# Mutating a minibinder against a DUF4174 domain-containing protein

The target was a DUF4174 domain-containing protein from Enterobacterales.

Target sequence: MSKTNLLLKTPLLLLTLCSIMSLNNVRAAEEPLFQPLSPKVSDLTQYRWHNRPLVIFAPSKTDPAYVAQIAMLEKQKAELADRDIIVFSDTSPTANGTLRKQLNPKGFEVVLVGKDGGMKLRETTPLNTEVLLSTIDKMPMRQAKLNE

Starting binder sequence: MKDLTFRFDGQEIVVPADRHGGNSDLIIDELSRQYGESESDDDSDAERIARLAGILLYRTEKALRTGEPIVGLPATPDQFRRVLRALKLRRVPY

The two are predicted to dock like this:
Amino acid sequence: MSKTNLLLKTPLLLLTLCSIMSLNNVRAAEEPLFQPLSPKVSDLTQYRWHNRPLVIFAPSKTDPAYVAQIAMLEKQKAELADRDIIVFSDTSPTANGTLRKQLNPKGFEVVLVGKDGGMKLRETTPLNTEVLLSTIDKMPMRQAKLNE
Amino acid sequence: MKDLTFRFDGQEIVVPADRHGGNSDLIIDELSRQYGESESDDDSDAERIARLAGILLYRTEKALRTGEPIVGLPATPDQFRRVLRALKLRRVPY
């Protein structure tokens, strides 16, 4: 049973499951591991210190490098989540997404952004998941989590 | 959103919620203001300072989620000041 003040102020909303989601202060539980990159997104600052965005640009959803990259990542969902990774895909160049214009990828491209907002990896071929995970495992905040 | 409490070196440092706004960068700025940071650009023992910075940031983010105080950094007062300086100068590899 939720006891939020918002639910008490609007009794008709007492039956909505949205209040349960709003009581959860764990942002990782509310964010899909895989999601599209909205064309309107101009930066990823909302994820700073909370997540490590992995941004994938591809010419289409059927691009062989994109399909391969997603297949590799799907096999490692638990390991990705444990490292606070969120995977963003832009498979629609014609949508002229803001981040796409800023980064100007020439085809398939995958970019790892650290918790500090800095670019850590940028590749034009599918990124090996063991390389991805090992790169993150060297980062000071990852080490702090592992040794707590 | 709650005030965050740091307990370090026999001191209690409170970072008010209206100063940090849930933002670890603002928390680090306030810690530097209340406790102080190293005035030296000495980068000796940089690997240890980076590890301590990672611990501070990780515990800060955890405290933001849980509301619990941050108790003890495994650092001397000088090392803590160097961590705050390093984070300000972005000398910590991430």

All structures and binding effects described here were predicted by a model, and none was measured in an experiment.

## Glutamine in place of Glu61

Glu61, in the binder's second helix, lay against the target's Trp49 and hydrogen-bonded to its His50. The candidate with glutamine scored below the starting design, which remained the baseline. Both contacts survived, so the lost negative charge was the likely cause.

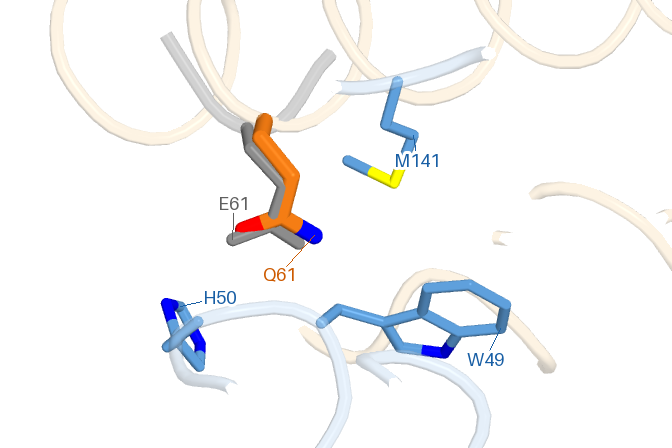
Glutamine (orange) in place of binder Glu61 (gray), with target Trp49, His50 and Met141 in blue. Throughout, dashed lines are the polar contacts of just the one model drawn; the description keeps to bonds found in a majority of the models.

## Phenylalanine in place of Asp25

Asp25, in the binder's first helix, formed a salt bridge with target Arg48 and both touched and hydrogen-bonded to target Trp49. Phenylalanine was predicted to be strongly deleterious. The binder could no longer be placed reliably, plausibly because a bulky, nonpolar ring can supply neither polar interaction.

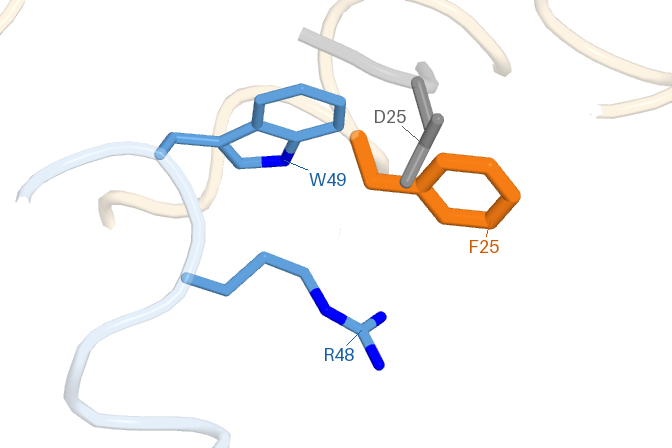
Phenylalanine in place of binder Asp25, with target Arg48 and Trp49.

## Phenylalanine in place of Gly54

The binder's Gly54, in the second helix, only grazed target Pro140, Met141 and Ala144. With phenylalanine there, the candidate scored far below the baseline. Its position on the target was uncertain, but the helix probably passed too close to leave room for a ring.

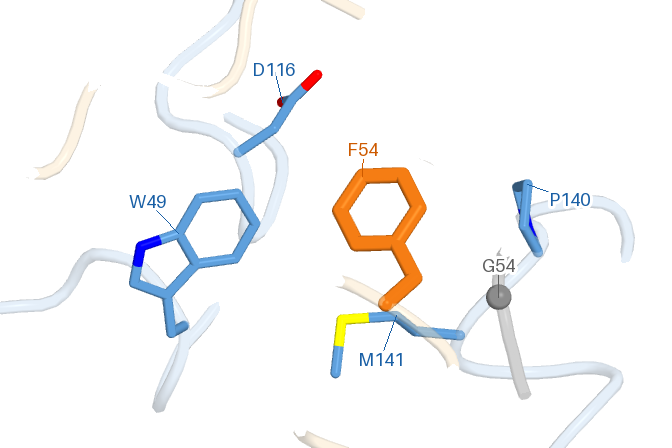
Phenylalanine in place of binder Gly54, with target Trp49, Asp116, Pro140 and Met141.

## Isoleucine in place of Ser24

Ser24, in the binder's first helix, rested against target Trp49. Isoleucine was superior by the score and entered the baseline. It met the same tryptophan, and its larger hydrocarbon surface presumably suited the indole ring better than a small hydroxyl. Nearby packing also changed: binder Asp25 turned from Trp49 to target Arg48, and binder Glu61 from Trp49 to target His50.

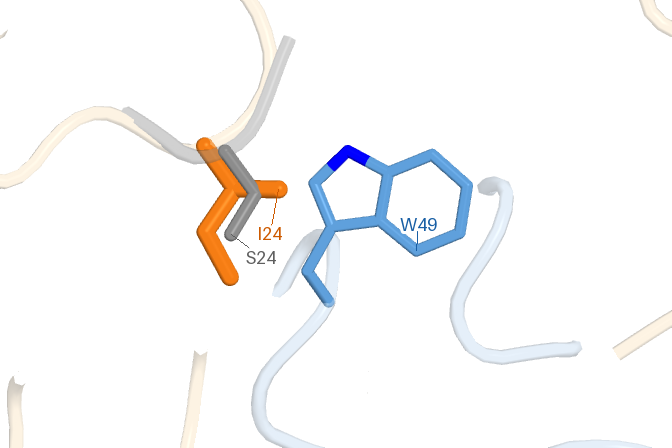
Isoleucine in place of binder Ser24, with target Trp49.

## Leucine in place of Tyr94

The binder's last residue, Tyr94, sat in a loop touching target Trp49, Asp116 and Met141, with a backbone hydrogen bond to target Arg52. Leucine was predicted to be beneficial and was carried forward alongside Ile24.

The binder shifted, and leucine contacted target Trp49, Asp116 and Pro140. Binder Arg90 also moved away from the like charge of target Arg48. A compact aliphatic side chain may have fitted better, with reduced repulsion perhaps contributing.

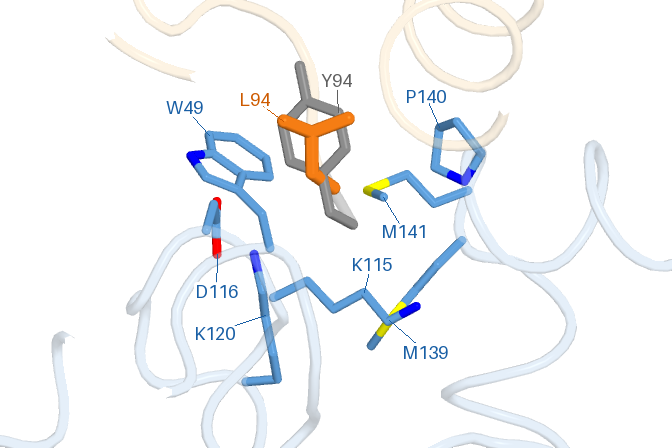
Leucine in place of binder Tyr94, with target residues including Trp49, Asp116, Pro140 and Met141.

## Lysine in place of Glu61

In the updated baseline, binder Glu61 touched and hydrogen-bonded to target His50. Lysine scored far below it. In a shifted complex, lysine bonded to the backbone of target Trp49 and touched Trp49 and Met141, but lay near target Lys115. Binder Ile55 also lost contact with target Ala144. Repulsion between the lysines could explain why reversing the charge cost more than removing it had.

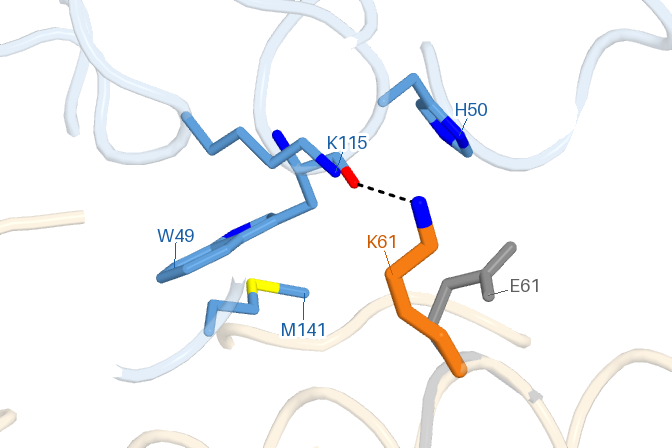
Lysine in place of binder Glu61, with the old binder laid onto the new pose beside target Trp49, His50, Lys115 and Met141.

## Arginine in place of Glu61

Arginine next replaced the same binder glutamate, the partner of target His50. The candidate was far inferior by the score. The binder moved, and arginine hydrogen-bonded to the target backbone at Trp49 and His50 and formed a salt bridge with target Asp84. Yet it too approached target Lys115. All the variants at this position pointed to a preference for negative charge that new bonds did not offset.

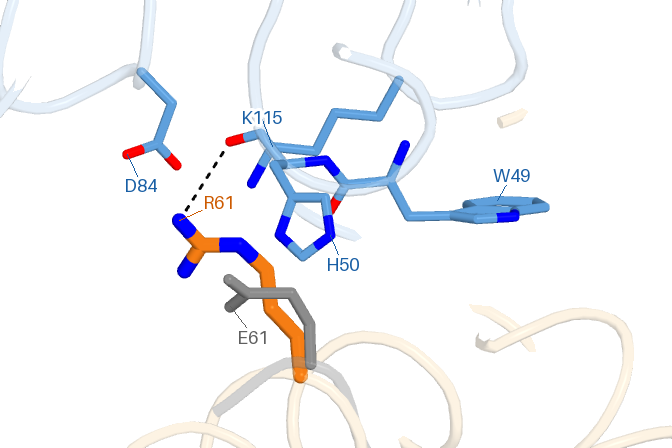
Arginine in place of binder Glu61, with target Trp49, His50, Asp84 and Lys115.

## Arginine in place of Leu94

Binder Leu94 nestled against target Trp49, Asp116 and Pro140. Mutation to arginine was predicted to be deleterious. The binder repositioned, and arginine only brushed target Asp116 and Lys120. Nonpolar packing seemed more useful here than a charge opposite to that of Asp116.

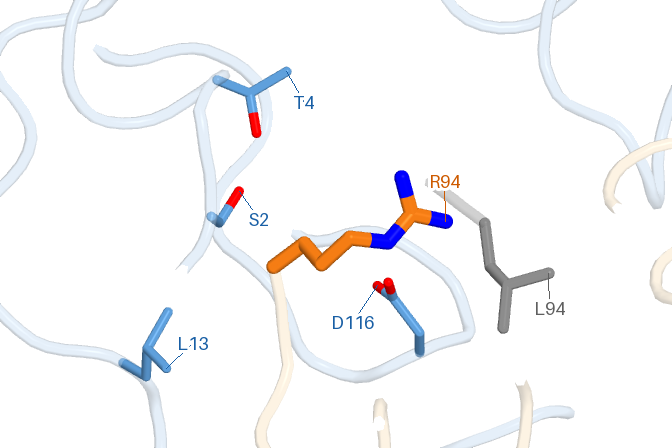
Arginine in place of binder Leu94, with the old binder laid onto the new pose beside target Ser2, Thr4, Leu13 and Asp116.

## Asparagine in place of Asp25

Binder Asp25 still paired with target Arg48 and hydrogen-bonded to target Trp49. Asparagine, its uncharged counterpart, scored below the baseline. It made only faint contact with either partner, which suggested that similar shape was not enough without the carboxylate.

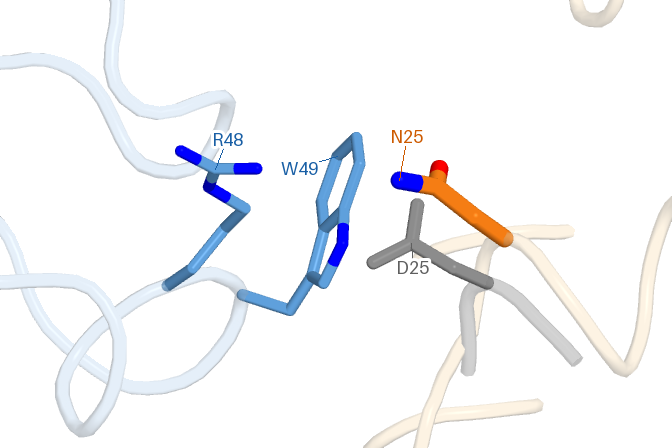
Asparagine in place of binder Asp25, with target Arg48 and Trp49.

## Tyrosine in place of Lys62

From the binder's second helix, Lys62 formed a salt bridge with target Glu148. Tyrosine was far inferior by the score. It found no lasting partner on the target, and binder Arg90 drew near target Arg48 again. The missing charge pair was the simplest explanation.

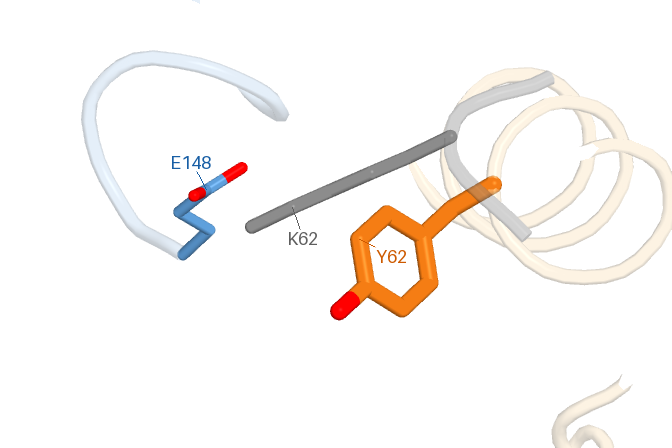
Tyrosine in place of binder Lys62, with target Glu148.

## Arginine in place of Ala50

Ala50, also in the binder's second helix, scarcely reached target Pro140. Arginine was predicted to be neutral and was not kept. The longer side chain did lie against Pro140, while binder Arg90 came close to target Arg48. These effects may have cancelled, or both may have been small.

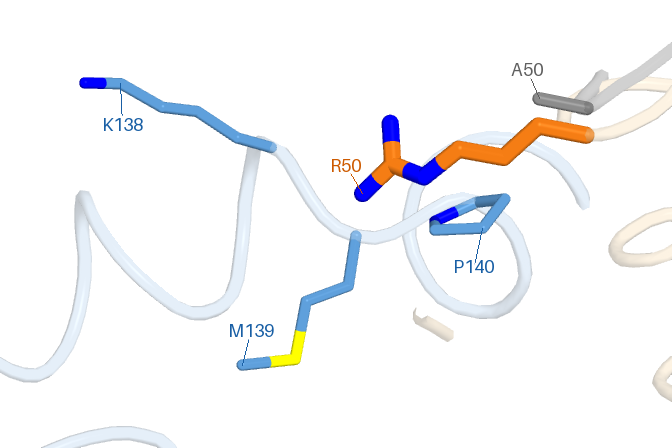
Arginine in place of binder Ala50, with target Lys138, Met139 and Pro140.

## Arginine in place of Tyr58

Tyr58, on the binder's second helix, lay across target Ala144, Lys145 and Glu148 and hydrogen-bonded to the glutamate. The arginine candidate scored far below the baseline. Arginine reached the same residues and made a salt bridge with Glu148, but the binder shifted. A flexible, charged chain was probably a poor substitute for the ring's broad, rigid surface.

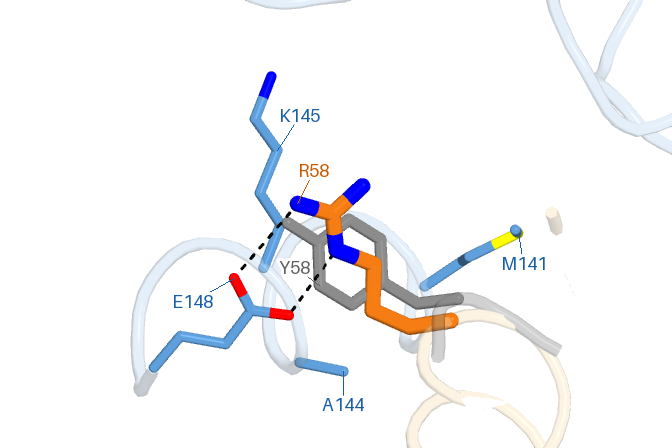
Arginine in place of binder Tyr58, with target Met141, Ala144, Lys145 and Glu148.

## Methionine in place of Leu57

Leu57, in the binder's second helix, touched target Trp49 and Met141. Methionine scored about level with the baseline, so leucine stayed. The new side chain kept both contacts in a shifted complex, where binder Leu94 gained a backbone hydrogen bond to target Asp116 and contact with Met141. The site apparently tolerated another hydrophobic residue of similar size.

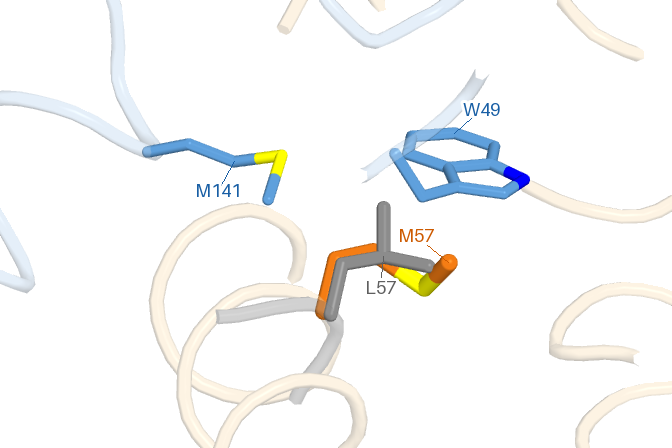
Methionine in place of binder Leu57, with the old binder laid onto the new pose beside target Trp49 and Met141.

## Serine in place of Gly21

Gly21 lay in a binder loop without persistent contact with the target. Serine was predicted to be neutral and was not adopted. It made no lasting contact either, so a small change here probably left the interface undisturbed.

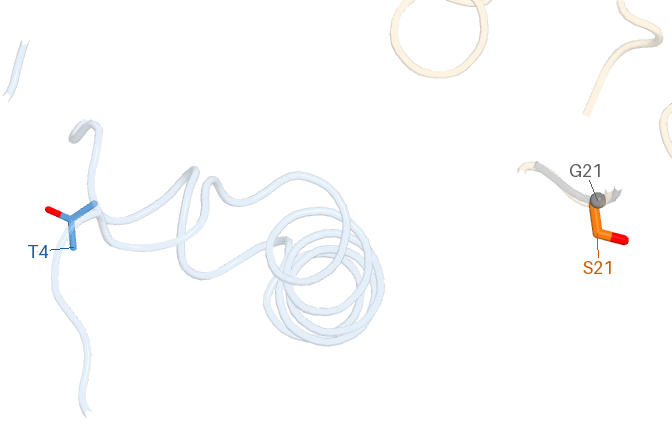
Serine in place of binder Gly21, with target Thr4.

## Isoleucine in place of Arg65

Arg65, in the binder's second helix, had no regular partner on the target. Isoleucine was inferior by the score. It likewise had no partner, while binder Glu61 gained a salt bridge with target Lys115 and binder Arg90 approached target Arg48. These mixed changes did not explain the result.

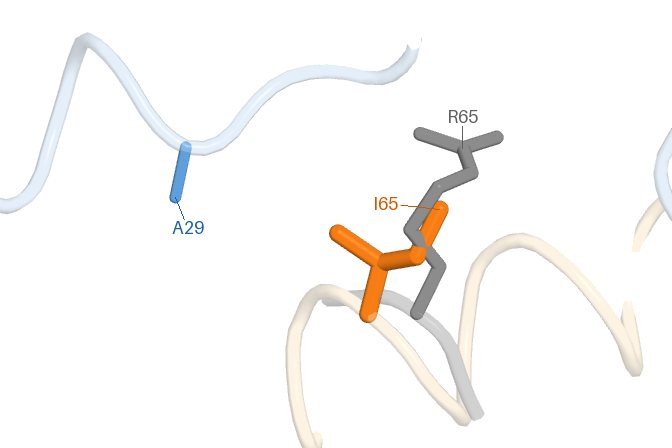
Isoleucine in place of binder Arg65, with target Ala29.

## Serine in place of Leu57

Serine replaced binder Leu57, which spanned target Trp49 and Met141. The mutation was predicted to be strongly deleterious. Serine still touched both residues, but the binder moved. Given the tolerance for methionine, this site appeared to need hydrophobic bulk that a short polar side chain could not provide.

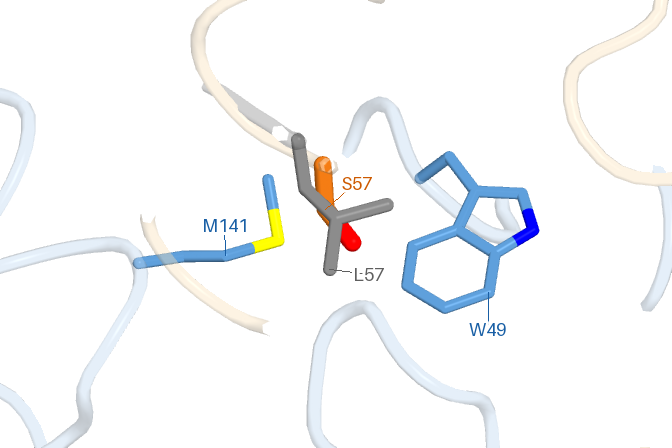
Serine in place of binder Leu57, with target Trp49 and Met141.

## The resulting design and the target's preferences

The best design carried isoleucine in place of Ser24 and leucine in place of Tyr94. It scored far above the start, and its interface was predicted with confidence.

Final binder sequence: MKDLTFRFDGQEIVVPADRHGGNIDLIIDELSRQYGESESDDDSDAERIARLAGILLYRTEKALRTGEPIVGLPATPDQFRRVLRALKLRRVPL

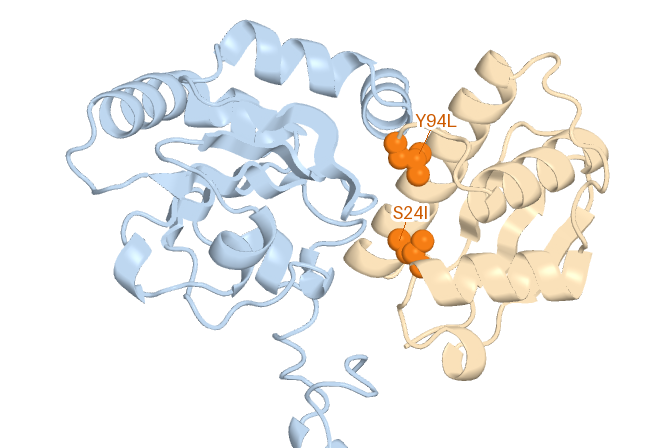
The final complex, with the target pale blue, the binder pale orange, and the binder's Ile24 and Leu94 side chains as orange spheres.

The predictions favored medium-sized hydrophobic side chains around target Trp49: isoleucine at binder position 24, leucine at 94, and leucine or methionine at 57, which also reached target Met141. Beside target Ala144, they preferred tyrosine to arginine at binder position 58. Binder Ile55 packed there too, but was never varied.

They also favored specific charges on the binder: Asp25 facing target Arg48, Glu61 beside target His50 and within reach of target Lys115, and Lys62 facing target Glu148. By these predictions, a binder should avoid losing those charges, and especially avoid a positive residue at 61, a large ring at 25, 54 or 62, arginine at 58, or a small polar residue at 57. Arginine at 94 and isoleucine at 65 were also disfavored, though less severely.